Nanobody substitutions against a bacterial antibiotic biosynthesis monooxygenase

The target was a bacterial antibiotic biosynthesis monooxygenase: MNPTDIHVIIRYRAQPGQAETALRELAALVTVVRREERDCTGIIIVQRDEDPCDFTLLETWTSREAYAGPHLQTPHIQAFKARAGGFMAGAPEITYWREGCRV

The starting nanobody, numbered sequentially along its chain: QVQLQESGGGLVQAGGSLRLSCAASGHTFSNYDMGWFRQAPGKEREFVGAINWDGSSISYADSVKDRFTISRDNAKNTVYLEMNNLKPEDTAVYYCAATWAWPELELEQKDYNYWGQGTQVTVSS

Computed backbone of the complex, before any changes:
């Protein structure tokens, strides 16, 4: 992981009772992303310990433009969006972060 | 698995008004941003306007700004397109479209995943 990589944090909330479906769908999506998009340098999916419907994706990318442009236009992202309303609640929150310190 | 059905199209005189409705079923309607598109004979489908999931953000194509109004009623799973001061160039098949709610409204047809069958609007001069 390069210190100049951008960190992208994505927050999803699964609909009640859909946490397992949401995890399965997100895992399938990020597997394709890591296989096909060289600008993505890492993805971790975490669920809130006390509420598995709360998801956070911790992603690293070579640039913000790679994430916000070509990535969001890929067939696999579009396919995910087509299904997401069946298991997710509301819009995702997407924020961009720079590494401040690593120990 | 969102199903959309437009209604309210028809023949109207130039300068007149028409209100289109789009009824949605399947998934929870309040999880979706909604768009209106239109396609005139021999032309490409073009963006008319869009409204986000809670109605707090609305965007219009320049050609219809100030004449068309988009609204939604999430309790009735319906989005509306109110068209005023209609012109012959507004003649088209009008399509309702849906995409899962996103932080920014999508303005291009490729970003919409569910589509209605369309309703014809004809504006006579």
């Amino acid at each position: 992981m390069n210190p100049t990589d951008i960190h992208v944090i994505i927050r999803y909330r699964a609909q009640p009772g859909q946490a397992e479906t949401a995890l399965r769908e997100l895992a399938a999506l990020v597997t394709v992303v890591r296989r096909e998009e060289r600008d993505c340098t890492g993805i971790i999916i975490v669920q809130r310990d006390e509420d598995p419907c709360d998801f956070t994706l911790l992603e690293t990318w070579t640039s913000r433009e790679a994430y916000a442009g070509p990535h969001l236009q890929t067939p696999h992202i579009q396919a995910f969006k087509a299904r997401a309303g069946g298991f997710m609640a509301g819009a995702p929150e997407i924020t961009y972060w720079r590494e401040g310190c690593r120990v | 698995q969102v199903q959309l059905q437009e209604s309210g199209g028809g023949l109207v005189q130039a300068g007149g008004s028409l209100r289109l409705s789009c009824a949605a079923s399947g998934h929870t309607f309040s999880n979706y941003d909604m768009g209106w598109f239109r396609q005139a004979p021999g032309k490409e489908r073009e963006f008319v306007g869009a409204i986000n999931w809670d109605g707090s953000s609305i965007s219009y194509a320049d050609s219809v700004k100030d004449r068309f109004t988009i609204s939604r009623d999430n309790a009735k799973n319906t989005v509306y397109l109110e068209m005023n001061n209609l012109k012959p160039e507004d003649t088209a098949v009008y399509y309702c479209a849906a995409t899962w709610a996103w932080p920014e409204l999508e303005l291009e047809q490729k970003d919409y995943n569910y589509w209605g069958q369309g309703t014809q609007v004809t504006v006579s001069s």

All structures and binding effects described here were computed, and none was measured.

Trial 1. W102F+P103L+E104S+K110V, in the nanobody's CDR3, was predicted to impair binding severely. W102 had rested against target L72, K81, P92 and I94, with P103 sharing the last two. K110 had hydrogen-bonded to target Q73, while E104 had no regular partner. The variant could not be placed reliably, and no single substitution could be blamed. The starting sequence remained the working design.

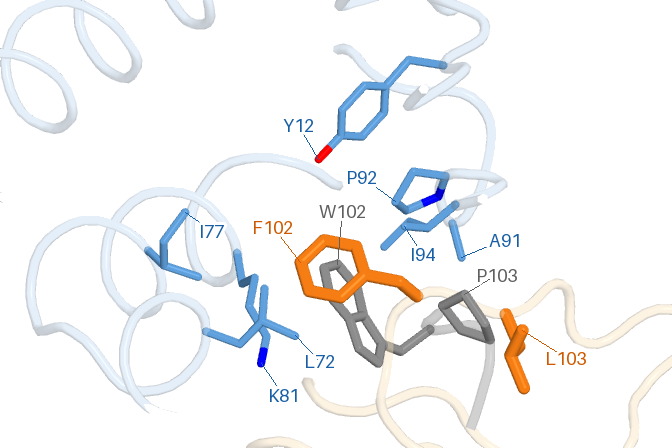
W102F and P103L near target L72, K81, P92 and I94, with old side chains gray, new ones orange and target residues blue. In every panel, a dashed line is a polar contact in that particular model; the text follows the consensus of the predictions, so the two can differ.

Trial 2. W102F alone was predicted to diminish binding and was dropped. Phenylalanine keeps an aromatic face but offers less surface than tryptophan to the largely nonpolar patch around target P92 and I94. With no trustworthy model of this complex, that explanation remained a guess.

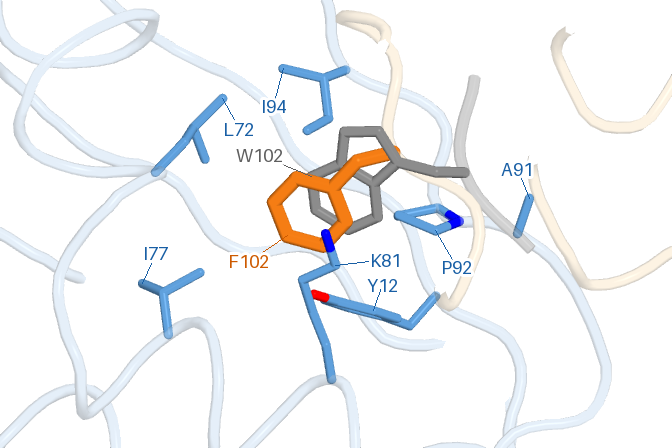
W102F beside target L72, K81, P92 and I94.

Trial 3. With N31D, in CDR1, predicted affinity fell. N31 had hydrogen-bonded to the backbone of target loop residues M88 and G90. The rejected variant's position was uncertain, but the chemistry suggested a reason: asparagine can donate hydrogen bonds to backbone carbonyls, whereas charged aspartate cannot.

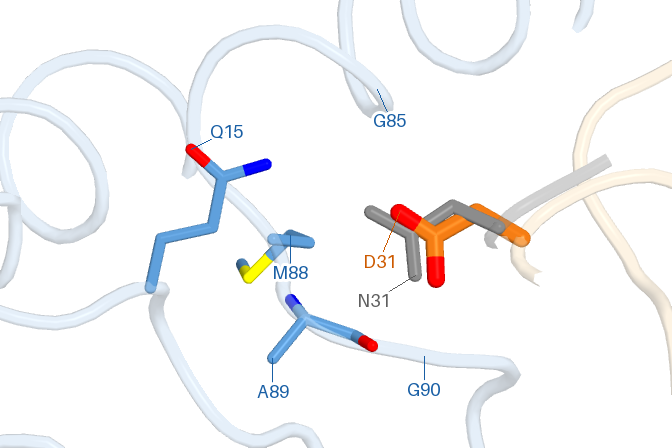
N31D near target M88, A89 and G90.

Trial 4. N31W+W100N+A101N+D111S was computed to be unfavorable and was set aside. Besides replacing N31, it removed the large CDR3 ring of W100, which had lain against target Y12, F80, K81, A84, G85, M88 and P92 and hydrogen-bonded to the G90 backbone. A101 had touched target A91, and D111 had been peripheral. Losing so much packing was a plausible cause, though no dependable pose emerged to support it.

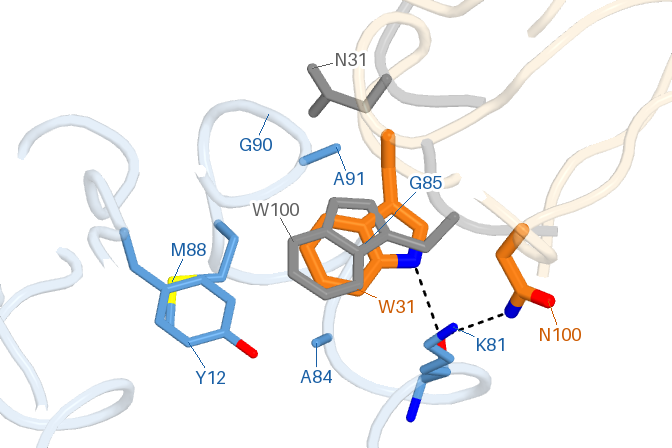
N31W and W100N among target Y12, K81, M88 and G90.

Trial 5. N31R was predicted to be harmful and was not kept. Arginine can donate hydrogen bonds, but it is long and charged, and may have been unable to meet the target backbone as the short asparagine did. The binding geometry was again unresolved.

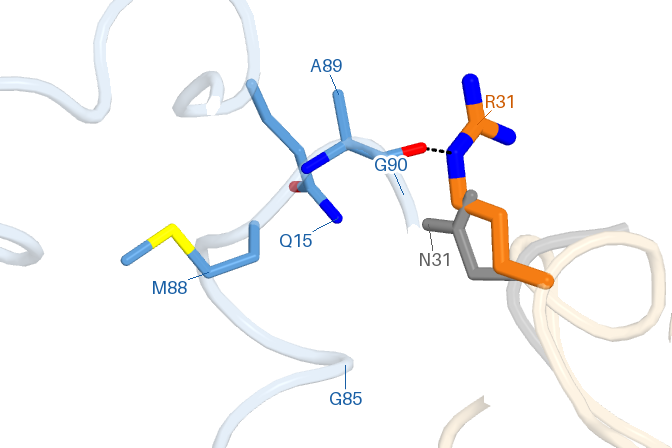
N31R near target Q15, M88 and G90.

Trial 6. W100Y was predicted to improve binding and entered the working design. Tyrosine preserved most of the packing and the hydrogen bond to the target's G90 backbone, and it traded contact with F80 for contact with G90. Nanobody N31 gained a bond to the target's G85 backbone, while W102 lost touch with target L72. The smaller ring may have let CDR1 settle more closely.

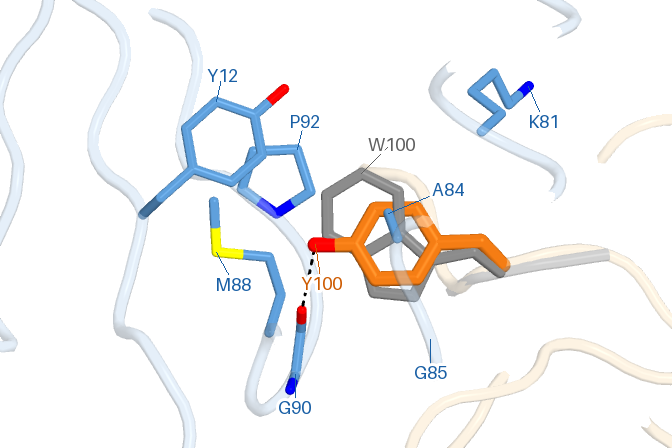
W100Y surrounded by target Y12, K81, A84, G85, M88, G90 and P92.

Trial 7. W102F, now alongside Y100, was predicted to impair binding, so tryptophan stayed. Both rings met target K81 and P92, but phenylalanine gave up I94 and reached L72 and I77 instead. This suggested that contact with the target strand at I94 was worth more than the new contacts.

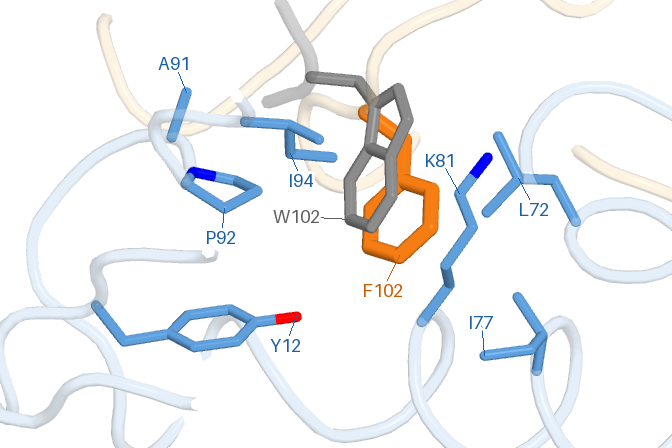
W102F among target L72, I77, K81, P92 and I94.

Trial 8. T28I, in CDR1, was predicted to be harmless but brought no gain, and was not adopted. Threonine had only grazed target Q15, whereas isoleucine packed against it. A nonpolar contact with a polar loop residue apparently had little value.

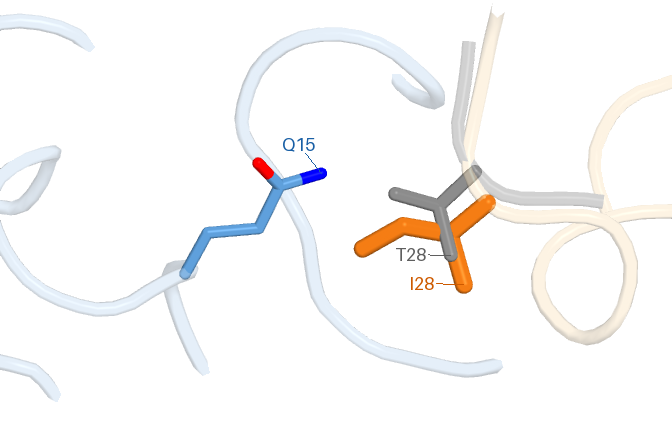
T28I next to target Q15.

Trial 9. N113H, in CDR3, was predicted to boost binding greatly and was carried forward. Asparagine had simply leaned on target A82. Histidine kept that contact, added packing on K81 and hydrogen-bonded to both the side chain and backbone of Q78. Nanobody D111 also gained a bond to Q78. A flat ring with polar nitrogens seemed well suited to this helix face, which offered both packing surface and hydrogen-bond partners.

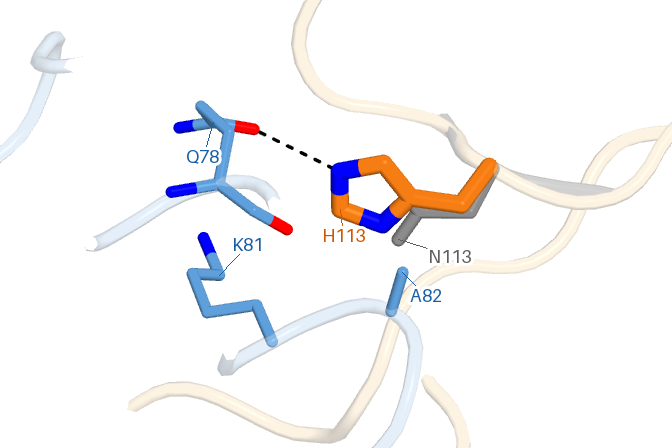
N113H against target Q78, K81 and A82.

Trial 10. Predicted affinity fell sharply with A101K, which was discarded. Alanine had sat against target A91. Lysine kept that contact, added G90 and bonded to the A89 backbone. However, nanobody N31 lost its bonds to target G85 and G90, and Y100 parted from target Y12. The long side chain probably gained its contacts by displacing more valuable ones.

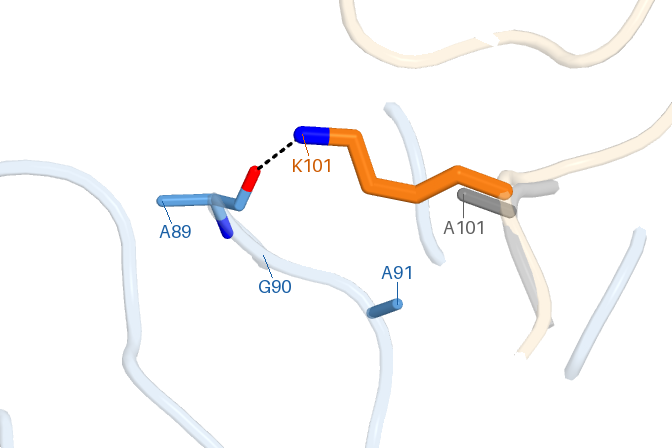
A101K along target A89, G90 and A91.

Trial 11. W102F, in the design containing H113, was computed to be strongly unfavorable and was left out. Phenylalanine held on to target K81 and P92 but again lost I94, this time with nothing in exchange. Neighboring P103 also came away from target P92, so this end of the interface appeared to have loosened.

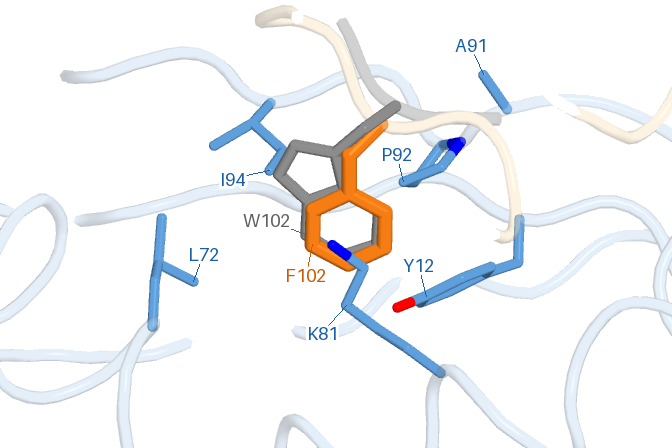
W102F facing target K81, P92 and I94.

Trial 12. H27F+N31R+T99A+D111S was predicted to diminish binding greatly and was rejected. In CDR1, H27 had covered target G85 and G86, and N31 had bonded to the target backbone. In CDR3, T99 had skimmed target K81, and D111 had bonded to Q78. No credible complex was obtained. N31R was a suspect after trial 5, but the others could have contributed.

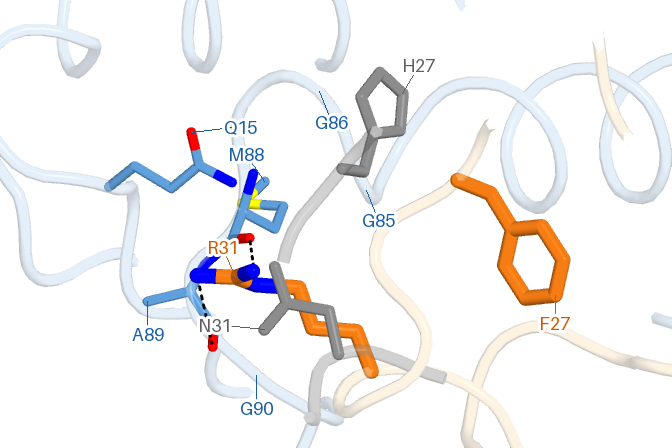
N31R and H27F near target G85, G86, M88 and G90.

Trial 13. Y32T, in CDR1, was predicted to be very harmful, and tyrosine was retained. Its ring had lain on target G85, where threonine made no lasting contact. N31 also lost its bond to target G90, and Y100 its packing on G85. Glycine leaves the backbone exposed to a flat ring, and that pairing probably steadied the nearby contacts.

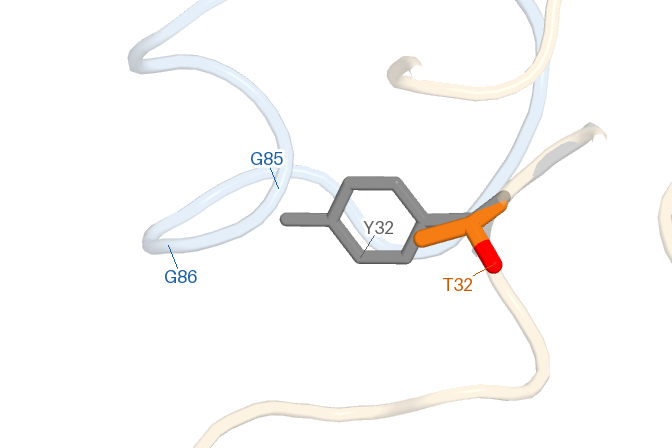
Y32T beside target G85 and G86.

Trial 14. N31S+Y32D+W102M+D111G was predicted to impair binding substantially and went no further. Serine kept the bonds to target M88 and G90 but not G85, which aspartate hardly reached. Methionine missed target I94, and glycine gave up the bond to Q78. Y100 also left target G85, and the salt bridge from nanobody E106 to target K81 broke. The losses at G85 echoed trial 13, though the cost could not be divided among the substitutions.

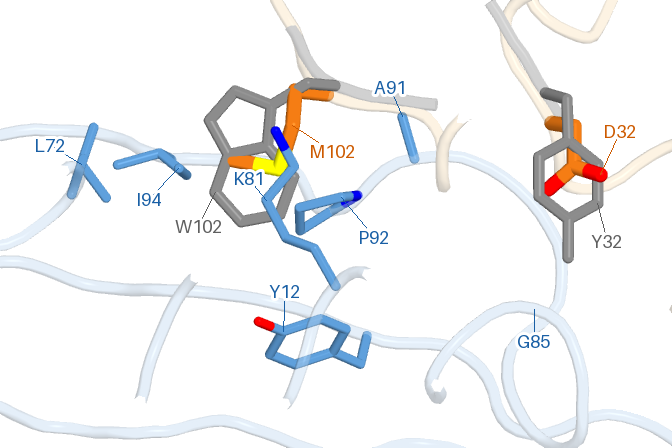
W102M and Y32D with target K81, G85, P92 and I94.

Trial 15. Predicted affinity rose with H27N, which joined the working design. Histidine had packed against target G85 and G86, while asparagine touched only G85. A smaller polar residue may have fitted this helix end more comfortably, but the contacts did not explain the gain.

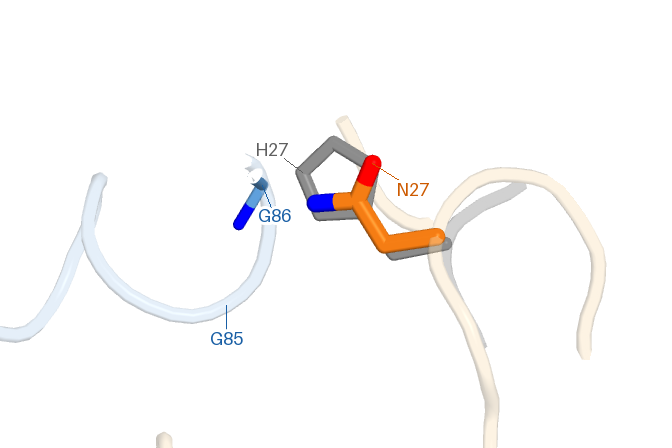
H27N next to target G85 and G86.

Trial 16. T28P+W102F+E104P+D111N was computed to be favorable, and the whole set was kept. Phenylalanine now retained target K81, P92 and I94 and added L72. N111 packed on target Q78 and hydrogen-bonded to Q73, replacing D111's bond to Q78, while K110 lost its own bond to Q73. N31 gained packing on target G85, but Y100 lost packing on G90 and A101 on A91. P28 only brushed the target and P104 had no steady partner, so the prolines may have acted by stiffening the loops. No substitution could be credited alone, but F102 evidently could be accommodated in this setting.

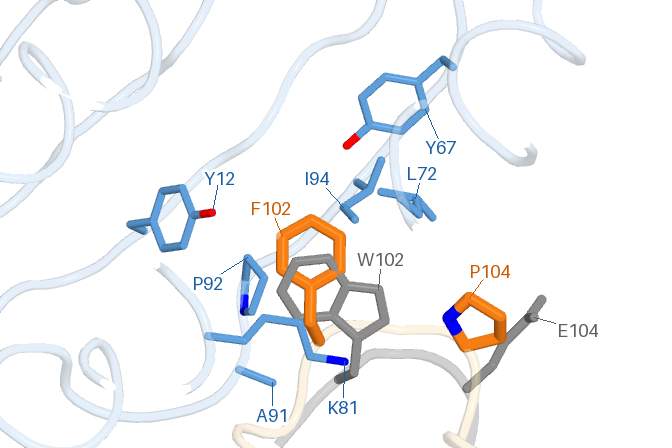
W102F and E104P with target L72, K81, P92 and I94.

Trial 17. F102M left predicted affinity essentially unchanged, so phenylalanine stayed. Methionine kept target K81 and picked up F80, while losing L72, P92 and I94. Its flexible nonpolar chain may have found equivalent packing, which suggested that neither a ring nor contact with I94 was indispensable in this design.

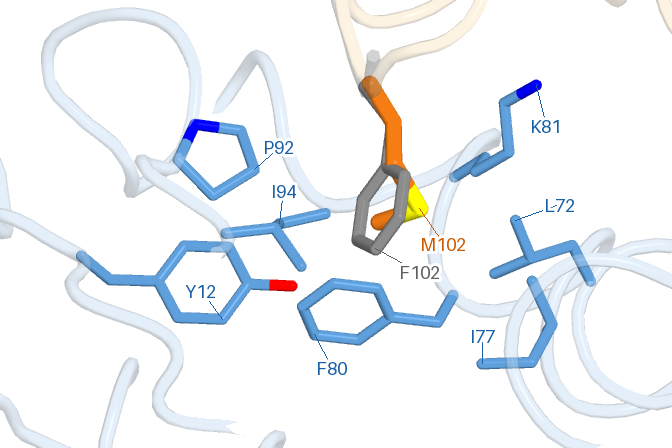
F102M among target L72, F80, K81, P92 and I94.

Trial 18. N31D was predicted to diminish binding markedly and was again rejected. Asparagine had bonded to the backbone of target G85, M88 and G90, and aspartate kept only the bond to G90. Both this residue and Y100 stopped packing on G85. The pattern supported the idea that this site needed a neutral hydrogen-bond donor.

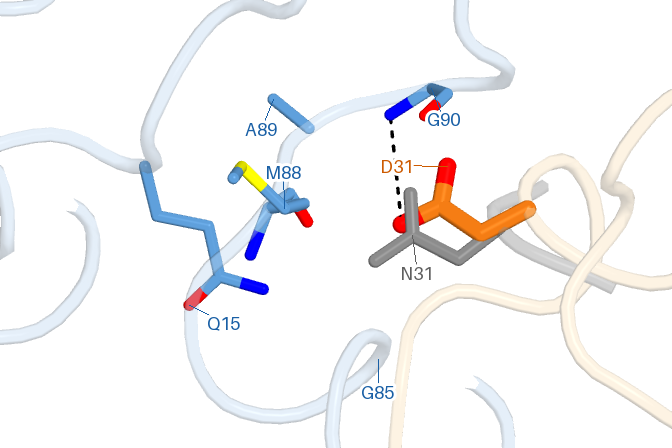
N31D facing target G85, M88 and G90.

Trial 19. With N27H+P28I+Y100F+P103G, predicted affinity fell steeply, and the working design stood. H27 still touched target G85, and I28 only grazed A89. F100, lacking the hydroxyl, made no bond to target G90 and lost Y12 and P92, while G103 also left P92. N31 exchanged its bonds to target G85 and G90 for one to A89, and T99 bonded to target K81. The weakened hold around G90 and P92 was a plausible cause, though only the reverse of N27H had been tested alone.

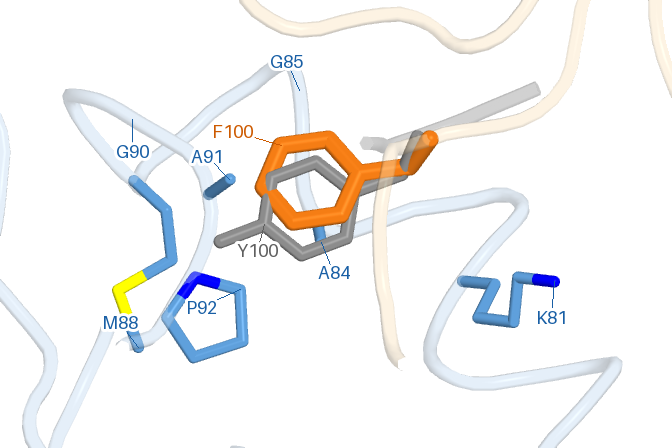
Y100F among target K81, A84, G85, M88, G90 and P92.

The best design overall came from trial 16. It carried H27N+T28P+W100Y+W102F+E104P+D111N+N113H, had a confidently modelled interface and was predicted to bind far better than the starting nanobody.

Its sequence was: QVQLQESGGGLVQAGGSLRLSCAASGNPFSNYDMGWFRQAPGKEREFVGAINWDGSSISYADSVKDRFTISRDNAKNTVYLEMNNLKPEDTAVYYCAATYAFPPLELEQKNYHYWGQGTQVTVSS

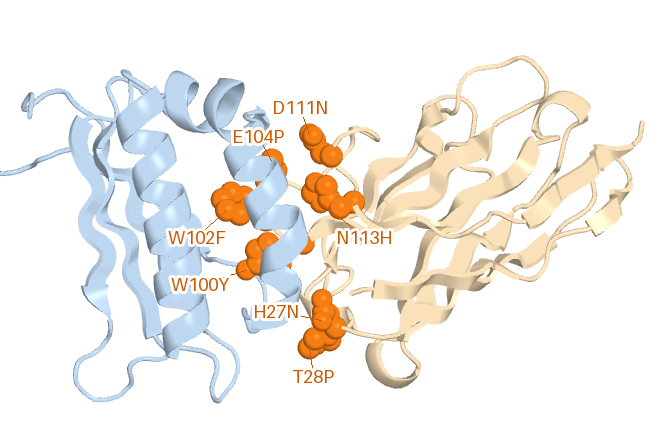
The final complex, with the target pale blue, the nanobody pale orange and side chains that differ from the start shown as orange spheres.

The predictions favored a binder that gripped the target's helix from Q78 to G85 and the following loop through P92. At the center, they favored tyrosine at nanobody position 100, packing broadly and bonding to the target's G90 backbone. Beside it, they favored a neutral amide at 31 for the exposed backbone, an aromatic ring at 32 over target G85 and asparagine over histidine at 27. Histidine at 113, combining packing with hydrogen bonds to target Q78, gave the largest predicted gain from a single substitution. The final model also retained E106 paired with target K81, Y114 bonded to the A82 backbone and P103 against P92.

Nanobody position 102 called for a sizable nonpolar side chain, with the choice depending on the rest of the design: tryptophan was preferred early, while phenylalanine and methionine were comparable later. The predictions argued against a charged residue at 31, a small one at 32 and a long lysine at 101, and against new contacts bought at the expense of those around target G85 and G90.